Biochemist: The target is a DUF192 domain-containing protein from Hyphomicrobiaceae.

Target sequence: MVPFASGHAEGTGTLVLKTHSGDHAYTVEIAEDPGEKARGLMFRRDLPKDHGMIFLYDPPQPTSMWMRNTAIPLDMIFITEQGTVLRIEANTEPFSTDIISSGGETVAVLELNAGEAAKVGLKPGDRVVFPGLGTEKALESEGTGLW

Starting minibinder: QNGNYFFPIDELQEIVEEYAHNEALKRILRLLIKARKGDVAALEEAKRVIQTIDIEGLSPEDREIFFHLLAEALALMGREEERRRRRR

Backbone model:
């Protein structure tokens, strides 16, 4: 067995998208370990209704995703340090090895079933509520000294 | 800030050298070490080699190693793509 840190006990969390059409809640698997993030949703047959995966990055950095070995078409939502949507790559092509880049610094990527972003009216600038995203990191970056 | 924002490539190097059986994984590691130092051609070659890997054909140990190498590669590709965008 190789000595990598495991995130197997991480489980899931609740994430809320705040859109002009209202609040939309999802149960998300949490990927923090580099191996978990690289694997993502590879080899999955489906993603249940109102479920997703959130990939967490610390520190903020440009991120890249792809659809290699991923049969589930997805919406990829890139999230800023301020907890807002930076960019949405909708309806990704299953099995594609094209690199999908964030287009800026991100602290998280949210993957949902393809079509979810359009269904709820999610737009760049909308707020994503999840523990550890947004104001808390922005305050820390601004040098408030609270933490 | 500099060193704290990269994956622990030194730790990954030790793991790959000790545990990897597939030689392509060792090649990917060497290319990523160069890419981390700014060698763009090494990064592009690492991407090419990664794309040839049959993940399902790897042993469980090599598969775990592959995913960590892939994580490092994707991080470097993201930084390179952003760097190119800013220059254009």
């Amino acid at each position: 067995m190789v000595p990598f840190a495991s995130g197997h006990a991480e489980g899931t969390g609740t994430l809320v998208l705040k859109t002009h059409s209202g609040d939309h809640a999802y149960t998300v698997e949490i990927a923090e370990d580099p191996g978990e993030k690289a694997r993502g949703l590879m080899f999955r047959r489906d993603l249940p209704k109102d479920h997703g995966m959130i990939f967490l990055y610390d520190p903020p950095q440009p991120t890249s995703m792809w659809m290699r070995n991923t049969a589930i078409p997805l919406d990829m939502i890139f999230i800023t340090e301020q907890g807002t949507v930076l960019r949405i790559e909708a309806n990704t092509e299953p099995f594609s090895t094209d690199i999908i880049s964030s287009g800026g610094e991100t602290v998280a990527v949210l993957e949902l079933n393809a079509g979810e972003a359009a269904k709820v009216g999610l737009k760049p600038g909308d707020r994503v509520v999840f523990p550890g995203l947004g104001t808390e990191k922005a305050l820390e970056s601004e040098g408030t000294g609270l933490w | 800030q500099n060193g704290n924002y990269f994956f622990p490539i030194d730790e990954l190097q030790e793991i790959v050298e000790e545990y990897a059986h597939n030689e392509a994984l060792k090649r990917i590691l060497r290319l990523l070490i160069k890419a981390r130092k700014g060698d763009v051609a090494a990064l592009e070659e690492a991407k090419r080699v990664i794309q040839t890997i049959d993940i399902e054909g790897l042993s469980p140990e090599d598969r775990e190693i592959f995913f960590h190498l892939l994580a490092e590669a994707l991080a470097l590709m993201g930084r390179e793509e952003e760097r190119r965008r800013r220059r254009r």

Structural biologist: All structures and effects on binding here are computed predictions, presumably sensible but never measured.

Biochemist: What does the binder substitution Glu64→Phe do?

Structural biologist: The predicted effect is negative. Glu64, in helix 4, rests against target Val2 and Phe4. An aromatic ring might seem to suit those neighbours, but the candidate has no reliable placement, so the cause is unclear.

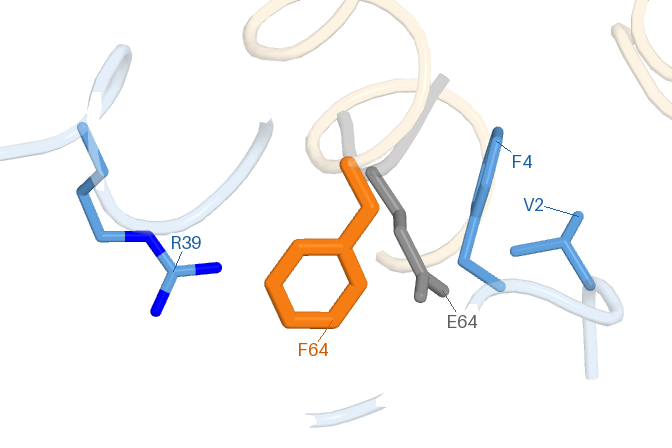
Glu64→Phe overlaid on the earlier pose, with the old side chain gray, the new orange, and target Val2, Phe4 and Arg39 blue. Throughout, dashed lines are the polar contacts of just the one model drawn; a bond that most other predictions lack is treated as absent in the text.

Biochemist: And Tyr5→Phe/Phe67→Tyr/Arg79→Glu?

Structural biologist: That is predicted to weaken binding, so the starting design stays. Loop residue Tyr5 has no stable partner; in helix 4, Phe67 meets target Gly35, Ala38, Arg39 and Met42, and Arg79 meets target Pro62. The new pose is uncertain, and no single substitution can be blamed.

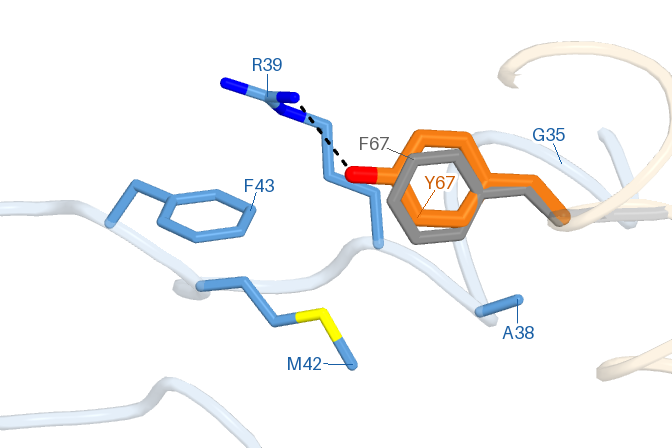
Phe67→Tyr beside target Gly35, Ala38, Arg39 and Met42.

Biochemist: What about Gln51→Glu, in helix 3?

Structural biologist: The predicted effect is positive, making this the current lead. Glutamate keeps glutamine's contact with target Trp66 and adds hydrogen bonds to target Thr97 and, through backbone, Arg68. Binder Lys47 also bonds to Thr97's backbone. These gains plausibly outweigh the losses, including binder His68's hydrogen bond to target Asp33.

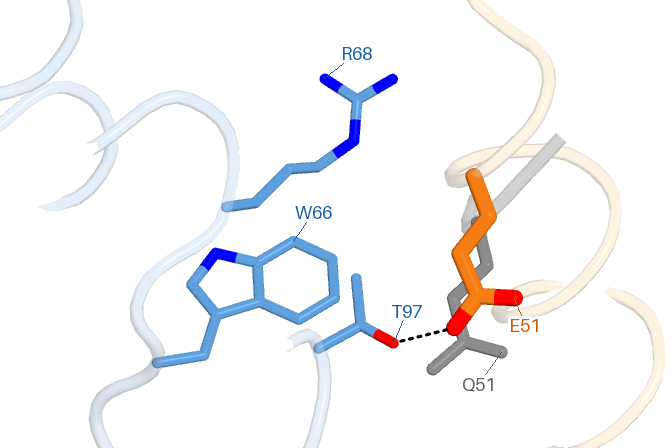
Gln51→Glu with target Trp66, Arg68 and Thr97.

Biochemist: Building on that, Glu82→Met?

Structural biologist: It is predicted to strengthen binding and is kept. Glu82, late in helix 4, touches target Pro62; methionine also reaches Gly103 and Gly104. A flexible nonpolar chain probably suits this proline and glycine surface better than a charge.

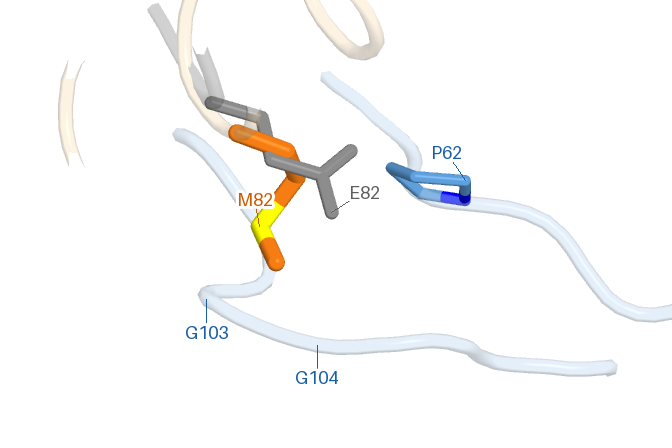
Glu82→Met with target Pro62, Gly103 and Gly104.

Biochemist: How does Glu56→Gln fare?

Structural biologist: Its predicted effect is negative. Either version of this loop residue lies against target Phe43, so the contacts offer no explanation.

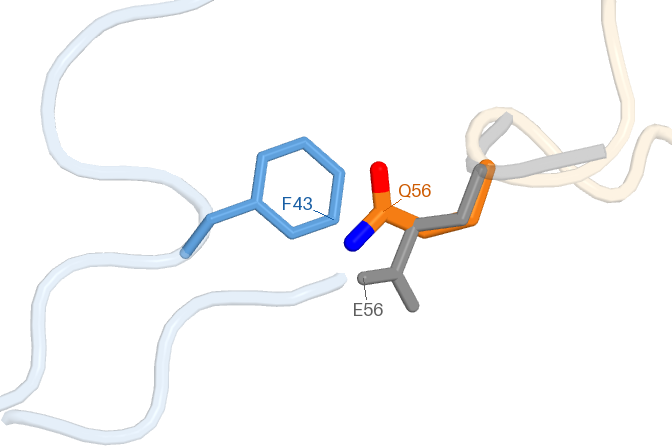
Glu56→Gln beside target Phe43.

Biochemist: And its neighbour, Ile55→Val?

Structural biologist: Binding is predicted to weaken. Isoleucine spans target Phe43 and Arg68, whereas valine retains only Phe43, perhaps because it is a carbon short.

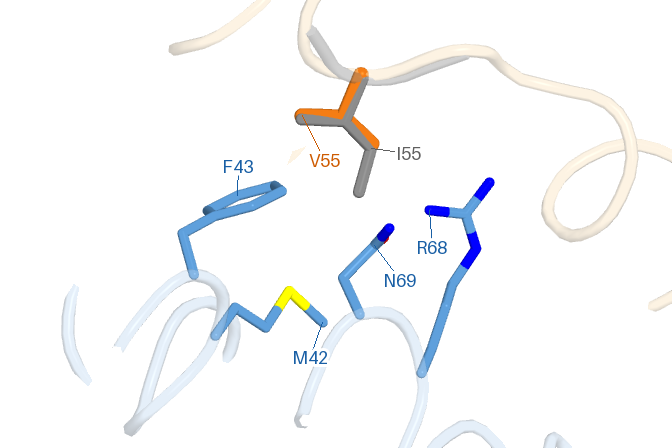
Ile55→Val near target Phe43 and Arg68.

Biochemist: What happens with Glu81→Asp?

Structural biologist: The predicted effect is positive, and it joins the current lead. Both acids touch target Ser101 from helix 4, while distant binder Tyr19 regains target Val2. The shorter acid may fit better, though the local contacts don't show why.

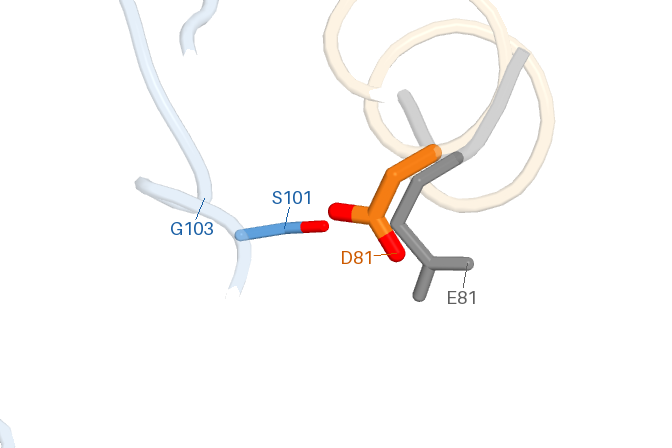
Glu81→Asp near target Ser101 and Gly103.

Biochemist: Now Ile65→Leu/Leu70→Ile/Leu74→Tyr, all in helix 4?

Structural biologist: This candidate is predicted to weaken binding greatly. In the current lead, Ile65 meets target Val2 and Phe4, Leu70 meets target Ala38 and Trp66, and Leu74 makes a backbone hydrogen bond with target Ser64. No dependable pose emerges afterwards. Shape may matter along this face, but the substitutions' effects are inseparable.

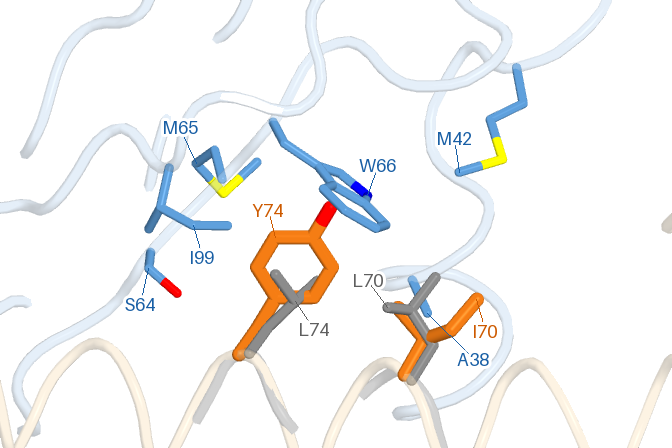
Leu74→Tyr/Leu70→Ile overlaid on the earlier pose, near target Ala38, Ser64, Trp66 and Ile99.

Biochemist: What about Ile65→Val alone?

Structural biologist: The predicted effect is strongly negative. Valine no longer holds target Val2 or Phe4. In binder helix 1, Leu12 and Ile15 also lose Phe4, and Ile15 loses target Pro3. Isoleucine seems to support a whole hydrophobic cluster around the target's N-terminus.

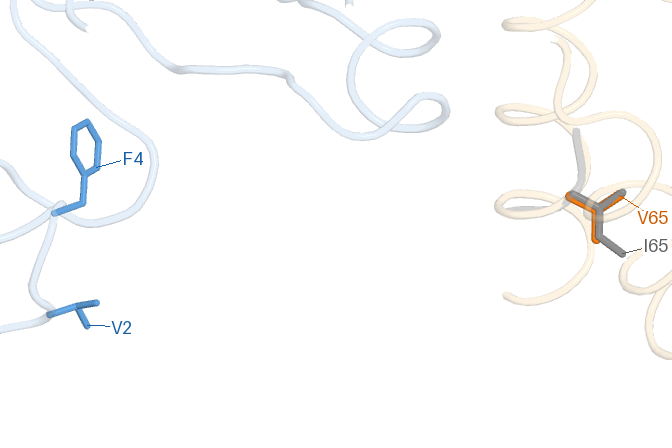
Ile65→Val with target Val2 and Phe4.

Biochemist: And Asp81→Lys?

Structural biologist: Predicted binding weakens sharply. Lysine trades contact with target Ser101 for a hydrogen bond to target Ile99's backbone, and binder Tyr19 loses target Met1 and Val2. With aspartate also ahead of glutamate, this position may prefer a short chain, a negative charge, or both.

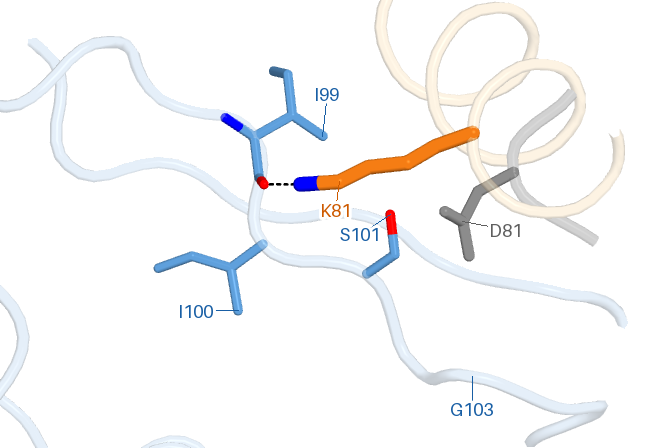
Asp81→Lys near target Ile99 and Ser101.

Biochemist: What does Glu51→Ser do?

Structural biologist: It has a large negative predicted effect. Serine only grazes target Trp66 and Arg68, and the hydrogen bonds from binder positions 51 and 47 to target Thr97 disappear. It is probably too short to sustain that network.

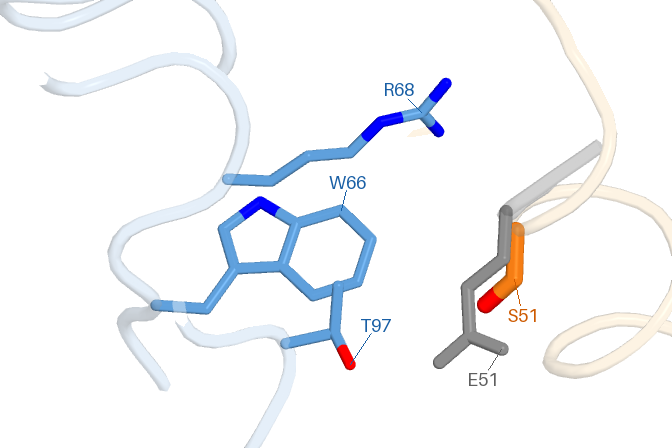
Glu51→Ser with target Trp66, Arg68 and Thr97.

Biochemist: How about Tyr19→Thr/Asp54→Ile/Phe67→Tyr?

Structural biologist: Together they are predicted to weaken binding severely. In helix 1, threonine gives up Tyr19's hold on target Met1, Val2 and Pro3. Loop position 54 skims target Arg68 either way, and Tyr67 keeps phenylalanine's partners except target Met42. Either loss could matter, and neither is isolated.

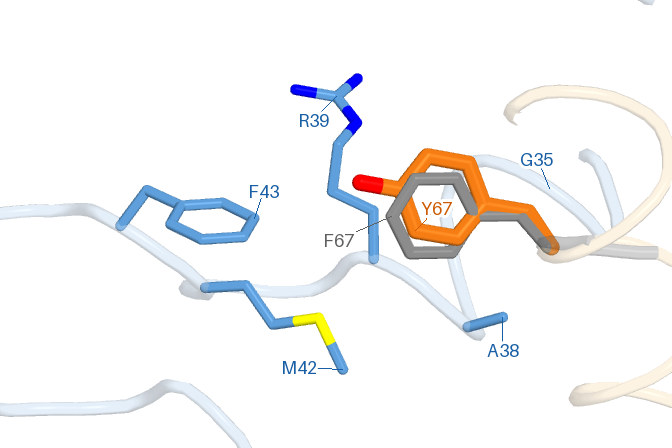
Phe67→Tyr among target Gly35, Ala38, Arg39 and Met42.

Biochemist: And Arg79→Asp?

Structural biologist: The predicted effect is strongly negative. Both residues merely brush target Pro62, so contacts don't explain it. Aspartate's poor helix propensity, or its charge at this spot, might contribute.

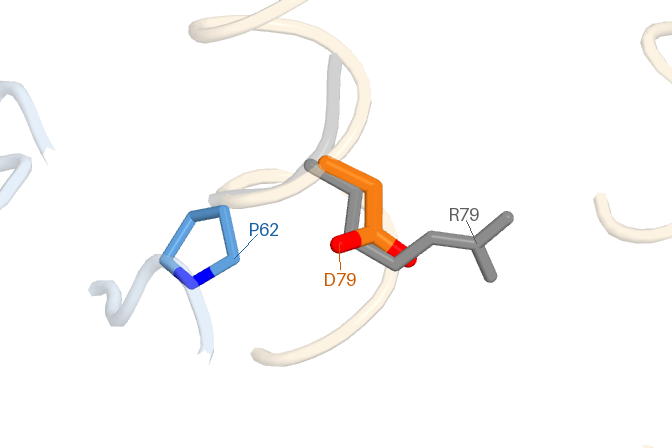
Arg79→Asp beside target Pro62.

Biochemist: Next door, Gly78→Ala?

Structural biologist: That is predicted to strengthen binding and carries forward. Glycine hardly reaches target Pro62, Thr63 and Ser64, while alanine settles against them. Its methyl probably fills a small gap and may steady helix 4, although binder Tyr19 loses target Met1 and Val2.

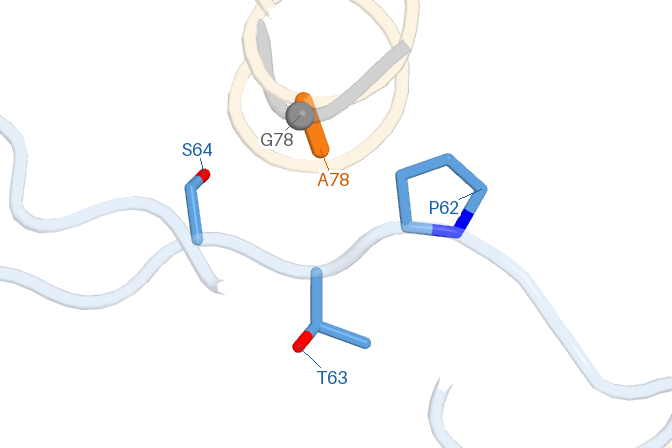
Gly78→Ala with target Pro62, Thr63 and Ser64.

Biochemist: What about Ile55→Met?

Structural biologist: Binding is predicted to be much weaker. Methionine keeps target Phe43 and Arg68 and adds Met42 and Asn69, so broader contact is no guarantee. Since valine also falls behind, the loop may need isoleucine's particular size and branching.

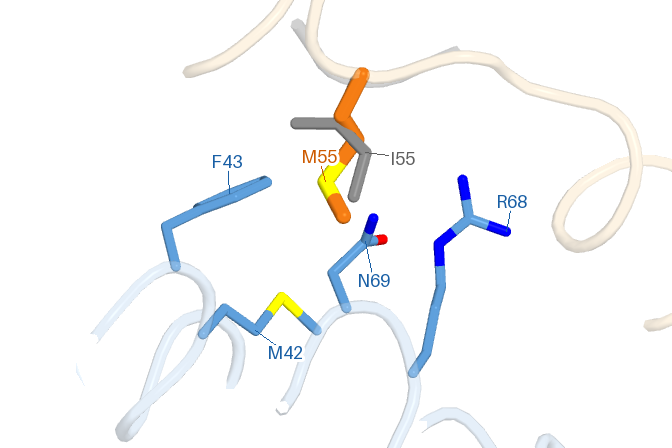
Ile55→Met with target Met42, Phe43, Arg68 and Asn69.

Biochemist: And Glu61→Gln?

Structural biologist: The predicted effect is neutral, so glutamate stays. This helix 4 position goes from resting on target Val2 to grazing Met1, which binder Tyr19 also picks up. The shifts may offset each other.

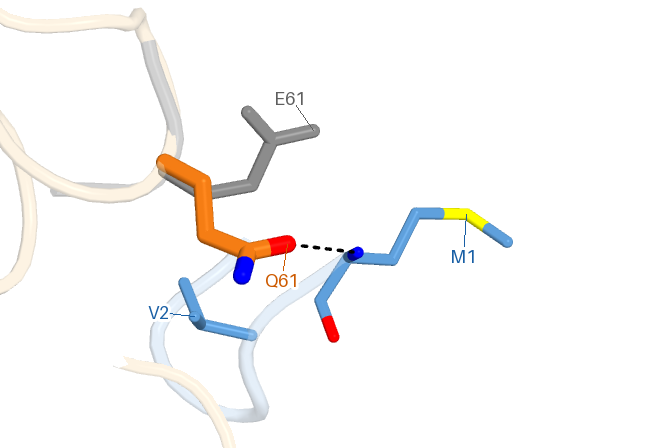
Glu61→Gln near target Met1 and Val2.

Biochemist: How does Glu56→Gln/Met77→Phe/Arg79→Val fare?

Structural biologist: It is predicted to strengthen binding and becomes the current lead. Position 56 still meets target Phe43, and position 77, in helix 4, still meets target Ile99. Val79 brushes target Pro62, where arginine has no lasting contact, and binder Tyr5 gains target Gln61. Phenylalanine may cover Ile99 better. Gln56 alone is unfavorable in an earlier lead, which points toward the other substitutions without isolating either.

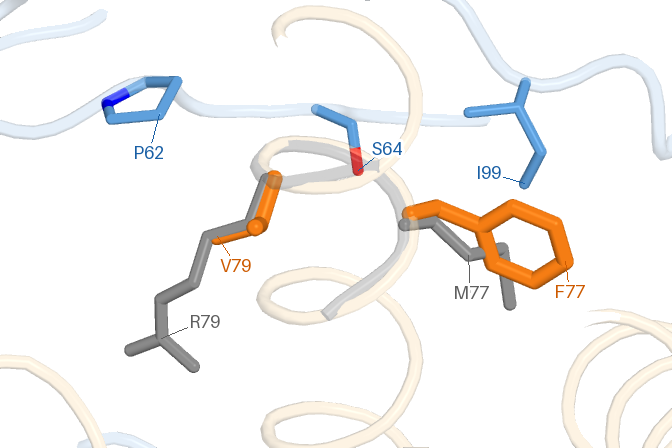
Met77→Phe/Arg79→Val with target Pro62, Ser64 and Ile99.

Biochemist: And Arg63→Glu?

Structural biologist: Predicted binding is essentially unchanged, and it isn't kept. Arg63, in helix 4, has no regular partner, while glutamate forms a salt bridge with target Arg39. The cost of shedding water may cancel that attraction.

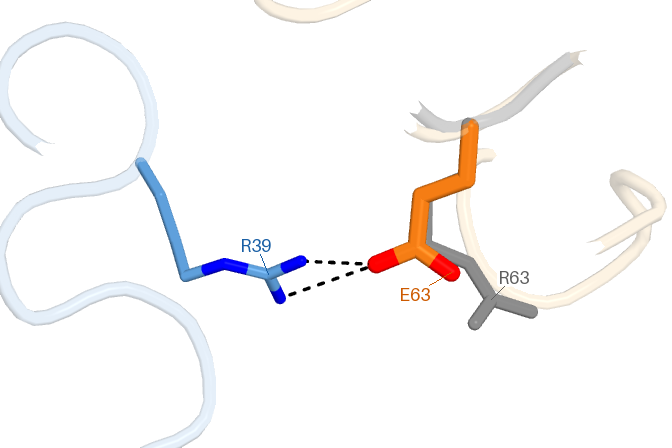
Arg63→Glu beside target Arg39.

Biochemist: Which design comes out best overall?

Structural biologist: The one carrying Gln51→Glu/Glu56→Gln/Met77→Phe/Gly78→Ala/Arg79→Val/Glu81→Asp/Glu82→Met. It is predicted to bind far better than the start, with a confidently modelled interface.

Final sequence: QNGNYFFPIDELQEIVEEYAHNEALKRILRLLIKARKGDVAALEEAKRVIETIDIQGLSPEDREIFFHLLAEALALFAVEDMRRRRRR

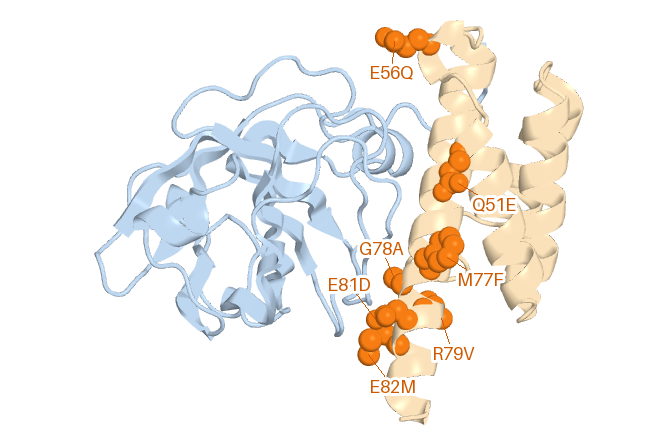
The final complex, with the target pale blue, the binder pale orange and side chains that differ from the start as orange spheres.

Biochemist: So what does this target want from a binder?

Structural biologist: The predictions favor a hydrophobic cradle of binder Leu12, Ile15, Tyr19 and especially Ile65 around target Val2, Pro3 and Phe4. They favor keeping Phe67 against the target helix around Ala38, Leu70 and Leu74 against target Trp66, and Ile55 across target Phe43 and Arg68. Binder Glu51 and Lys47 supply hydrogen bonds to target Thr97.

Further along helix 4, they favor a small alanine at 78 against target Pro62, a short acid at 81 by target Ser101, and methionine at 82 reaching target Gly103 and Gly104. Binder Phe77 and Val79 are supported only in combination. They disfavor trimming positions 51, 55 or 65, methionine at 55, phenylalanine at 64, aspartate at 79 and lysine at 81. Fit appears to count for more than simply adding contacts.